# Tuning a nanobody against a Cro/CI family regulator

The target was a Cro/CI family transcriptional regulator from Neisseriales, possibly a single domain of it: MKKQFVLSYFGGPSRTARAIGIKPPSVHGWPDDIPDSAVGRIVRLRPDAWAAWVGLQCQADEGNPSLQPGNPAGR

The starting binder was a 126-residue nanobody: EVQLQASGGGLVQAGGSLRLSCAASGRTSGDFSRAWFRQAPGKEREFVTAIDLVGGSTSYTDSVKGRFTISRDNAKNTVYLEMNSLKPEDTAVYYCATSSSPVIEEDIFGSPNSYWGQGTQVTVSS

Predicted starting complex, target first:
């Protein structure tokens, strides 16, 4: 689950921290793929964000055939 | 790329009603809220109302509460603004905006994760 999606979905670091009950410095410190503990909090507390993430991943895979052409993305 | 088409504006007498539509076309995945803003001549653009496209929650600025109603048809990617008991001070260009967050606070629509359509003119004569 990407940090960029989570911050966009909740409307910034402070709103994200408040939504899942953690401190803003923890959100700022996230890697590009957020910690499993943070994913678990999202799935439990804000399942709408998880459903939105899953929906975007399915649509991105179907709607982007350029990821497929005979290389590793298309790969 | 998403495009927003605002329509339904026009000239109406005070006390009258109008229904605005904001239809989204193109890739609309990742659109989780929609808002109406308005700008009168010589004034700054102001927030009117917003709707959370995920949960259906709504927010209204005080001056339109009880007169305006925002609603959605997610199957058509369309949001409506039903304006009743219109006043001359409601005269403005009405803009539709969308965001990648279901948060319906005004500042969300000023962020890079939002986008805006062309406006539609509403004119209320006395």
């Amino acid at each position: 689950m990407k940090k960029q999606f989570v911050l966009s979905y909740f409307g910034g670091p402070s709103r994200t921290a408040r939504a899942i009950g953690i401190k803003p410095p923890s959100v700022h410190g996230w890697p590009d793929d957020i910690p499993d503990s943070a994913v678990g909090r999202i799935v439990r507390l804000r399942p709408d964000a998880w459903a939105a993430w899953v929906g975007l991943q399915c649509q991105a895979d179907e709607g982007n055939p350029s990821l497929q052409p005979g290389n590793p993305a298309g790969r | 790329e998403v495009q927003l088409q605002a329509s339904g504006g026009g000239l109406v007498q005070a006390g009258g009603s109008l229904r605005l539509s904001c239809a989204a076309s193109g890739r609309t995945s990742g659109d989780f809220s929609r808002a109406w803003f308005r700008q009168a001549p010589g004034k700054e653009r102001e927030f009117v109302t917003a709707i959370d496209l995920v949960g259906g929650s709504t927010s209204y600025t005080d001056s339109v509460k009880g007169r305006f109603t925002i609603s959605r048809d997610n199957a058509k990617n369309t949001v409506y603004l039903e304006m009743n008991s219109l006043k001359p001070e409601d005269t403005a260009v009405y803009y539709c905006a969308t965001s990648s967050s279901p948060v319906i606070e005004e500042d969300i629509f000023g962020s890079p994760n939002s986008y805006w359509g062309q406006g539609t003119q509403v004119t209320v004569s006395s």

The site centred on the target's helical residues Ser8, Tyr9 and Arg15, which met the nanobody's CDR3 loop, while CDR1 reached target Tyr9, Ala52 and Gln59. Numbering runs sequentially along each chain, without an antibody scheme. All structures and effects on binding were computed, not measured.

Each mutant was built on the current lead, initially the starting nanobody.

## Mutant 1

With threonine in place of Ser100 and phenylalanine in place of Val103, both in CDR3, predicted binding appeared greatly diminished. Ser100 had hydrogen-bonded to target Ser8, and Val103 had rested against target Arg15. The mutant could not be placed reliably, so crowding by the larger side chains is only a possibility.

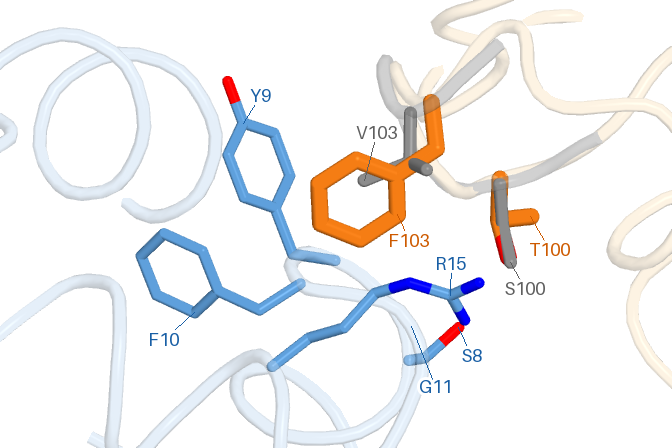
Thr100 and Phe103 overlaid on the earlier pose near target Ser8 and Arg15, with old side chains gray, new ones orange and target residues blue. Here and below, any dashes link polar atoms that lie close in one sampled model; the text goes by what most predictions agree on, which may be fewer bonds.

## Mutant 2

For modelled binding, arginine in place of Ser29 (CDR1) and threonine in place of Gly55 (CDR2) were very harmful together. Ser29 had hydrogen-bonded to target Gln59, while the binder's Gly55 had no lasting partner. No dependable complex emerged to explain the loss.

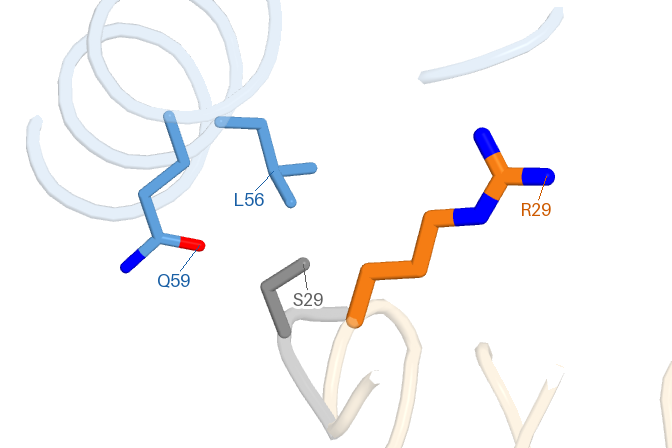
Arginine in place of Ser29, overlaid on the earlier pose beside target Leu56 and Gln59.

## Mutant 3

Threonine in place of Ser29 and glutamine in place of Glu105 (CDR3) gave a negative computed outcome. Thr29 touched target Gln59 without serine's hydrogen bond, and Gln105 reduced a salt bridge with target Arg15 to a neutral hydrogen bond. Either weakened polar interaction could account for the decline.

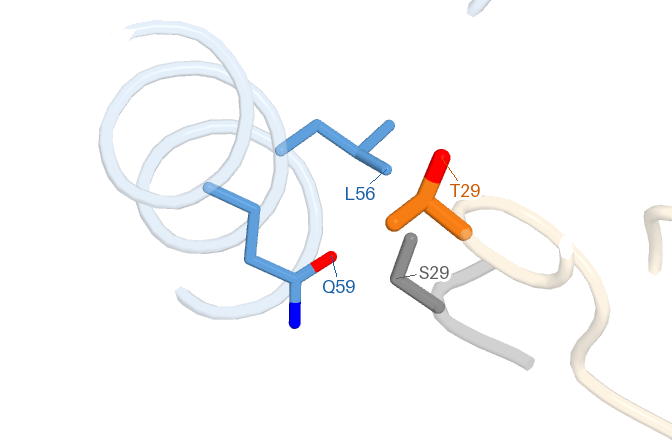
Threonine in place of Ser29, beside target Leu56 and Gln59.

## Mutant 4

Introduced into CDR3, lysine in place of Ser100 and glutamate in place of Ile108 produced a large predicted loss. The swaps removed the hydroxyl bonded to target Ser8 and a hydrophobic side chain lying against target Gly11 and Arg15. Glutamate might seem a natural partner for that arginine, but no credible arrangement was found.

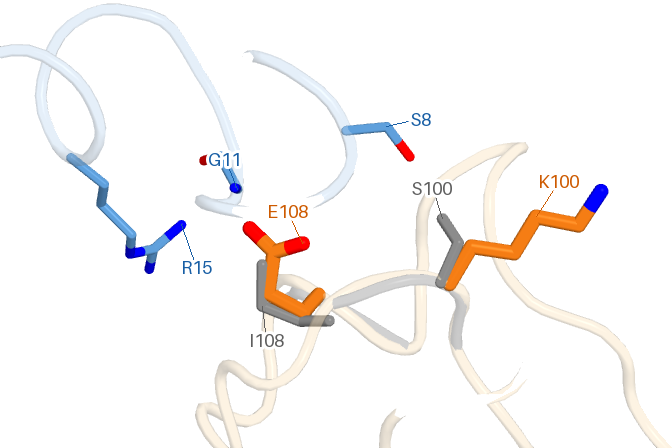
Lys100 and Glu108 overlaid on the earlier pose near target Ser8, Gly11 and Arg15.

## Mutant 5

The prediction for phenylalanine in place of Ser100 and glutamine in place of Glu105 was a heavy loss. The mutant's position was uncertain, but giving up both the hydroxyl for target Ser8 and a charge facing target Arg15 plausibly loosened CDR3's hold.

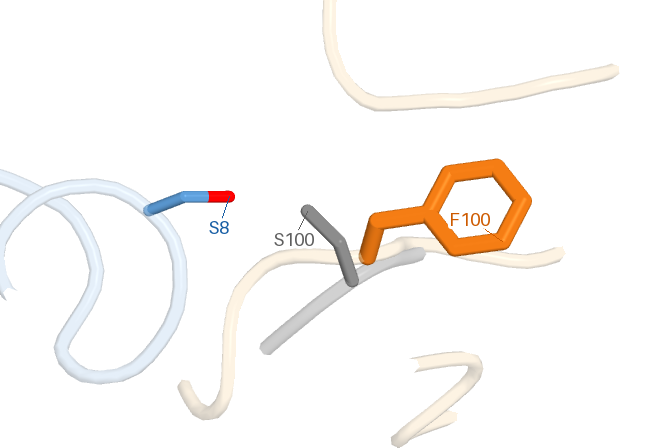
Phenylalanine in place of Ser100, overlaid on the earlier pose beside target Ser8.

## Mutant 6

Proline in place of Ser29, asparagine in place of Phe32 (CDR1) and arginine in place of Ile108 made a far worse predicted binder. No reliable complex remained. Asparagine probably could not replace the ring lying against target Tyr9 and Ala52, and arginine may have repelled target Arg15. Proline also lacked the hydroxyl that had bonded to target Gln59.

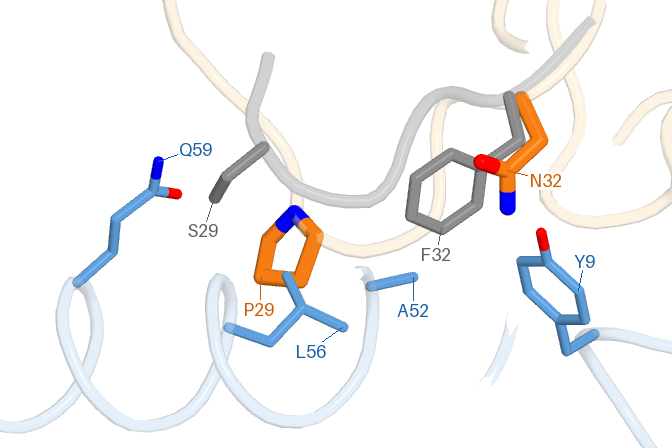
Pro29 and Asn32 overlaid on the earlier pose near target Tyr9, Ala52, Leu56 and Gln59.

## Mutant 7

With arginine in place of Ser29, threonine in place of Gly55 and alanine in place of Pro102 (CDR3), predicted binding appeared enhanced. This became the current lead.

Arg29 lay along target Leu56 and Gln59, hydrogen-bonding to Gln59 and the Leu56 backbone, while Thr55 met target Asp48. Ala102 kept proline's contact with target Tyr9 and added a backbone-to-backbone hydrogen bond. Elsewhere, binder Phe32 reached target Phe5 and binder Val54 reached Tyr9, though binder Asp52 came close to the like-charged Asp48 and some CDR3 contacts lapsed, including Asn113's bond to target Ser8.

Only Ala102 distinguished this from mutant 2, so it made the difference in this background. A likely reason is that alanine has the backbone NH that proline lacks.

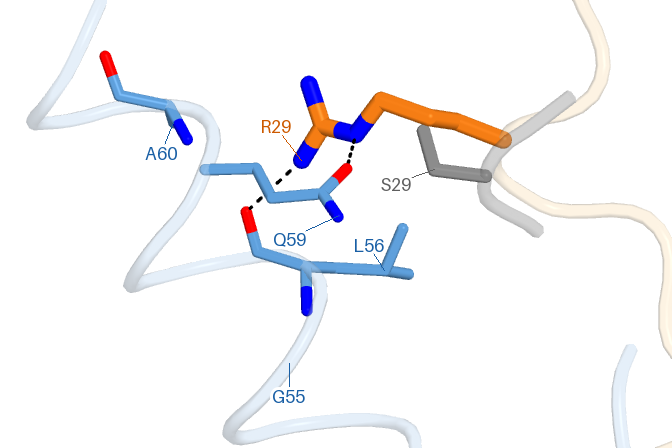
Arginine in place of Ser29, beside target Leu56, Gln59 and Ala60.

## Mutant 8

Isoleucine in place of Ser101 and tyrosine in place of Asp107, both in CDR3, were very harmful to computed binding. Ser101 had hydrogen-bonded to the backbone of target Ser8 and Tyr9, and Asp107 had formed a salt bridge with target Arg15. Neither replacement offered the same chemistry, and the complex was left undefined.

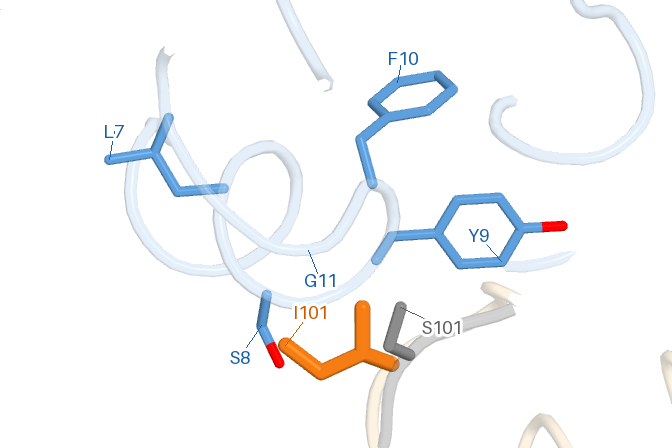
Isoleucine in place of Ser101, overlaid on the earlier pose along target Leu7 to Gly11.

## Mutant 9

Against the current lead, asparagine in place of Thr55 and proline in place of Val103 were computed as strongly negative. Thr55 had touched target Asp48, and Val103 had nestled against target Phe10 and Arg15. Proline may have distorted CDR3, though the model was too uncertain to tell.

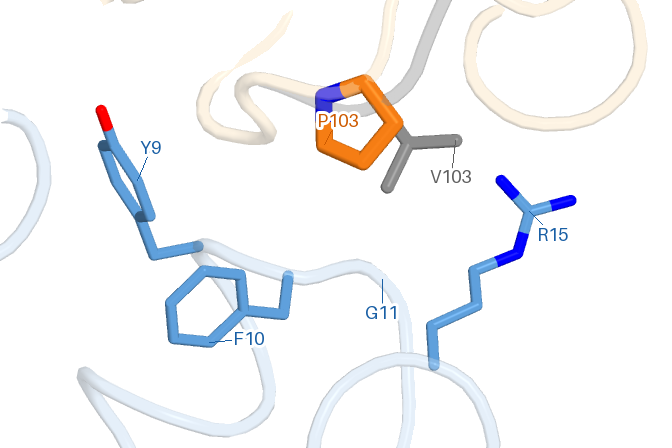
Proline in place of Val103, near target Phe10 and Arg15.

## Mutant 10

Introducing lysine in place of Thr55 and valine in place of Ser101 produced a steep drop in predicted binding. Lysine could in principle pair with target Asp48, but no trustworthy complex appeared. Valine lacks a hydroxyl for the target backbone, which again cast suspicion on losing Ser101.

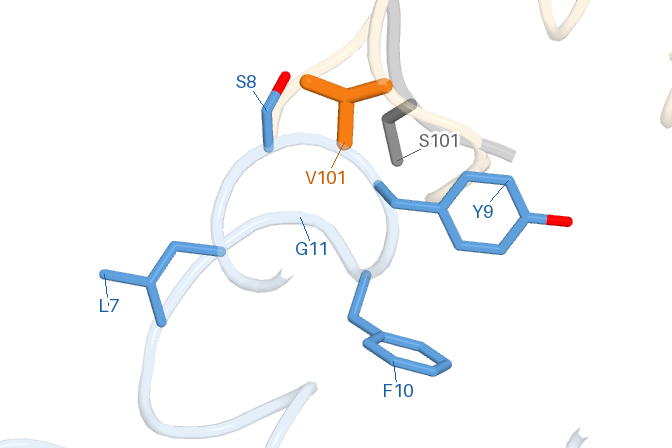
Valine in place of Ser101, overlaid on the earlier pose near target Ser8 and Tyr9.

## Mutant 11

The computed verdict on valine in place of Phe32, tyrosine in place of Thr55 and glycine in place of Ala102 was a large loss. Phe32 had spanned target Phe5, Tyr9, Ala52 and Leu56, probably too broad a patch for valine. Glycine may have slackened the backbone facing Tyr9, and tyrosine added bulk near target Asp48. With no settled structure, these remained guesses.

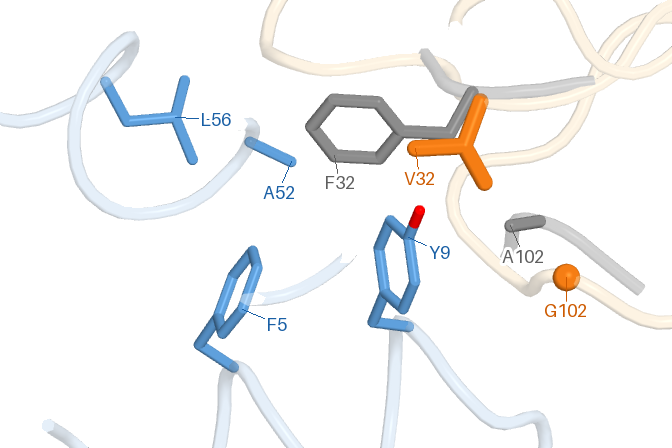
Val32 and Gly102 overlaid on the earlier pose near target Phe5, Tyr9, Ala52 and Leu56.

## Mutant 12

Proline in place of Arg29, leucine in place of Thr55 and tyrosine in place of Gly110 (CDR3) left predicted binding about the same, and the current lead stayed. Pro29 only grazed target Leu56 and Gln59, Leu55 kept the contact with target Asp48, and position 110 still had no steady partner. Binder Asp52 no longer sat close to Asp48, which may have offset the loss of arginine's hydrogen bonds.

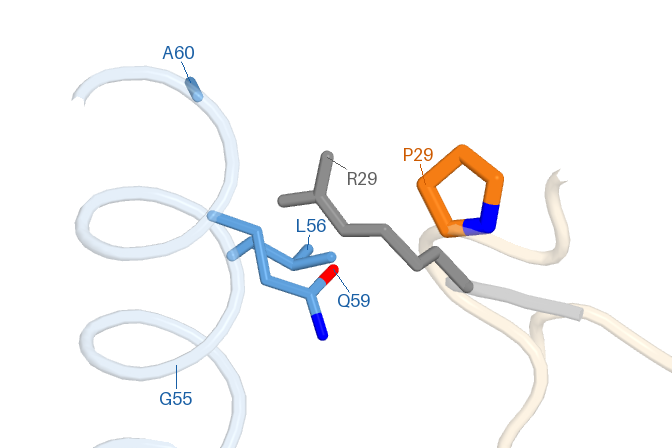
Proline in place of Arg29, beside target Leu56 and Gln59.

## Mutant 13

With asparagine in place of Asp52 (CDR2) and lysine in place of Ser100, modelled binding appeared stronger, and both swaps entered the current lead. Asn52 made no lasting contact but removed the negative charge beside target Asp48. Lys100 gave up the hydrogen bond to target Ser8 and merely brushed Ser8 and Tyr9.

Relief of repulsion is the likelier explanation, although neither swap was tested alone. Since Lys100 was tolerated here, mutant 4 may have suffered from Glu108 or from its different background.

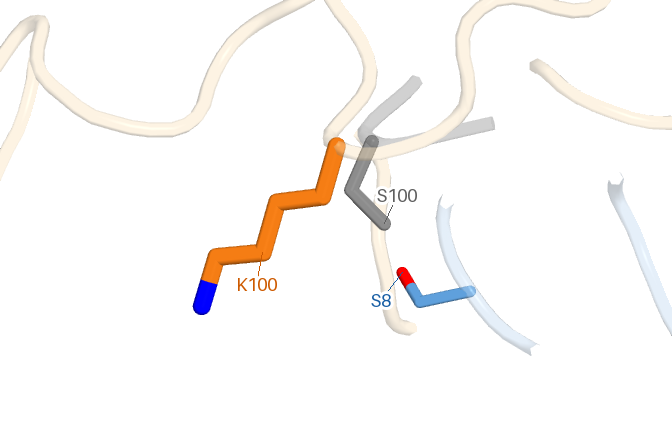
Lysine in place of Ser100, beside target Ser8.

## Mutant 14

For predicted binding, serine in place of Val54 (CDR2) and tyrosine in place of Ser101 were severely harmful. Val54 had offered a nonpolar surface to target Tyr9 and also touched target Asp48. Tyrosine retains a hydroxyl, but probably holds it too far out to copy Ser101's bonds to the target backbone. The nanobody found no convincing placement.

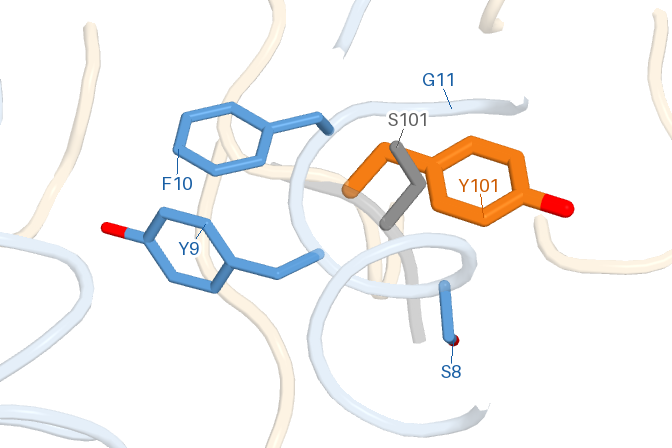
Tyrosine in place of Ser101, along target Ser8 to Gly11.

## Mutant 15

Leucine in place of Arg29 and alanine in place of Ser33, both in CDR1, gave a sharply negative computed result. Leu29 leaned on target Leu56 and Gln59 but lost the hydrogen bond to Gln59. Position 33 had no steady target contact before or after. The contacts hardly explain so large a drop, since mutant 12 had tolerated losing Arg29.

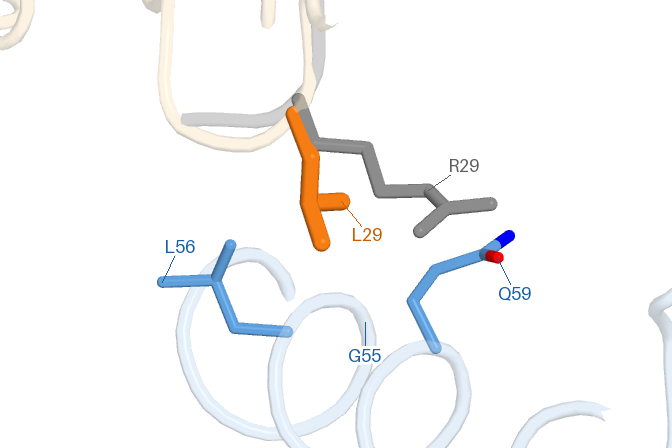
Leucine in place of Arg29, beside target Leu56 and Gln59.

## Mutant 16

Placed in the current lead, glutamine in place of Ser101 and arginine in place of Ile108 produced a major predicted loss. Gln101 touched target Gly11 instead of bonding to the backbone of target Ser8 and Tyr9. Arg108 lost isoleucine's contact with target Arg15, consistent with two positive charges avoiding each other.

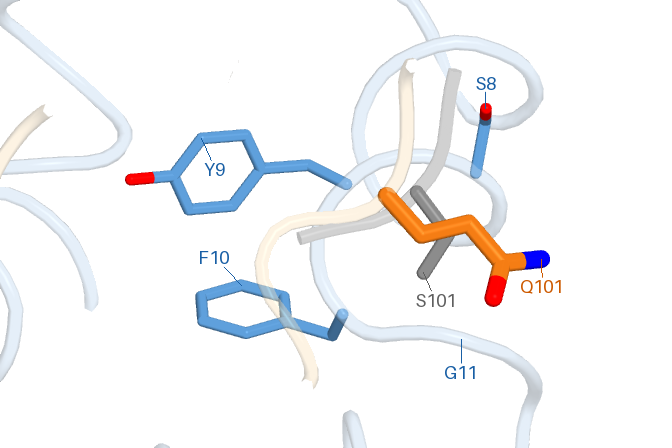
Glutamine in place of Ser101, near target Ser8, Tyr9 and Gly11.

## Mutant 17

The prediction for phenylalanine in place of Asp31 (CDR1) and threonine in place of Ser57 (CDR2) was a gain, making this the current lead. Neither position held a steady target contact before or after, so direct contacts do not explain it. The nanobody shifted, however, with Arg29 now against target Pro65 and Ser66 and Val54 also reaching target Pro69, suggesting an indirect effect.

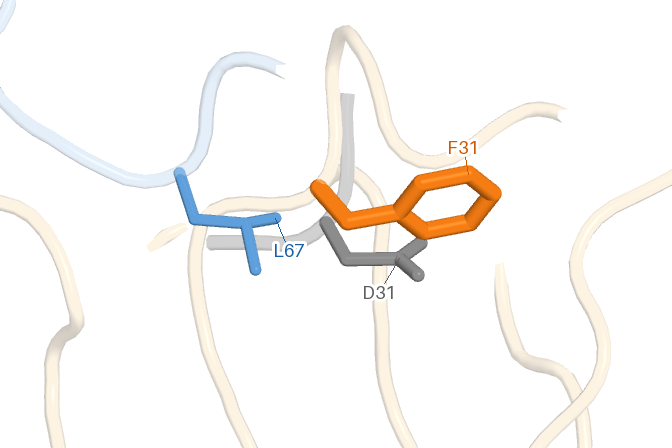
Phenylalanine in place of Asp31, shown with target Leu67.

## Mutant 18

Alanine in place of Arg29, phenylalanine in place of Val54 and methionine in place of Ala102 made a much worse binder in the model. The nanobody shifted, and Ala29 left target Pro65 and Ser66 to skim Leu56 and Gln59. Phe54 exchanged target Tyr9, Asp48 and Pro69 for Ala51 and Ala52, while binder Thr55 lost Asp48. Met102 kept the backbone bond to Tyr9 and binder Ile108 regained target Gly11, so the trouble may have lain outside CDR3.

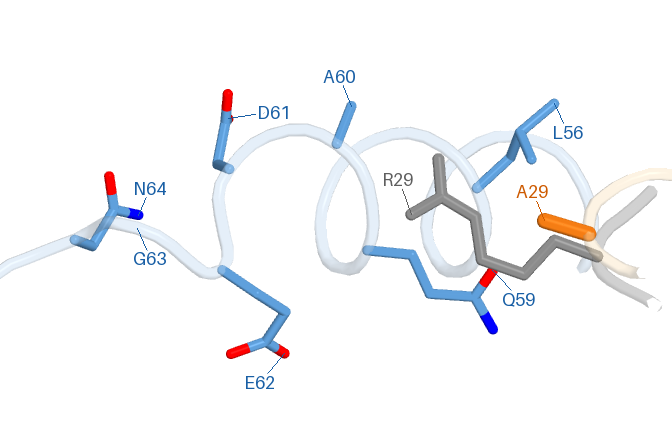
Alanine in place of Arg29, shown with target Leu56 and Gln59 to Asn64.

## The resulting design

The best design was mutant 17, predicted to bind far better than the start: EVQLQASGGGLVQAGGSLRLSCAASGRTRGFFSRAWFRQAPGKEREFVTAINLVTGTTSYTDSVKGRFTISRDNAKNTVYLEMNSLKPEDTAVYYCATSKSAVIEEDIFGSPNSYWGQGTQVTVSS

It carried Arg29 and Phe31 in CDR1, Asn52, Thr55 and Thr57 in CDR2, and Lys100 and Ala102 in CDR3.

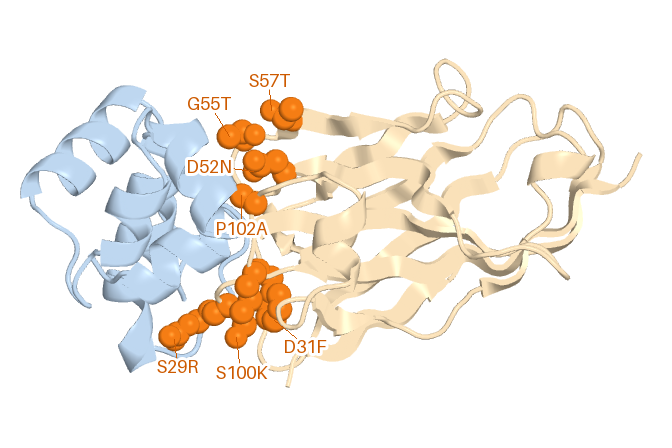
The final complex, with the target pale blue, the binder pale orange and side chains that differ from the start as orange spheres.

## What this target wants

The predictions favor a CDR3 that hydrogen-bonds to the target backbone at Ser8 and Tyr9, using serine at binder position 101 and alanine rather than proline at 102. Every mutant replacing Ser101 fared far worse, though each carried another swap. Around target Arg15, they favor the binder's acidic Glu105 and Asp107 together with hydrophobic Val103 and Ile108.

In the other loops, they favor an aromatic Phe32 over target Phe5, Tyr9, Ala52 and Leu56, with compact Val54 and Thr55 and a neutral residue 52 near target Asp48. The evidence for binder Arg29 was mixed, and position 100 did not need its hydrogen bond in the later leads.

The swaps to avoid appear to be those that enlarge residue 101, shrink Phe32, put a charge at 108 or strip the acids facing target Arg15. Because the swaps came in groups, most of these preferences remain inferences.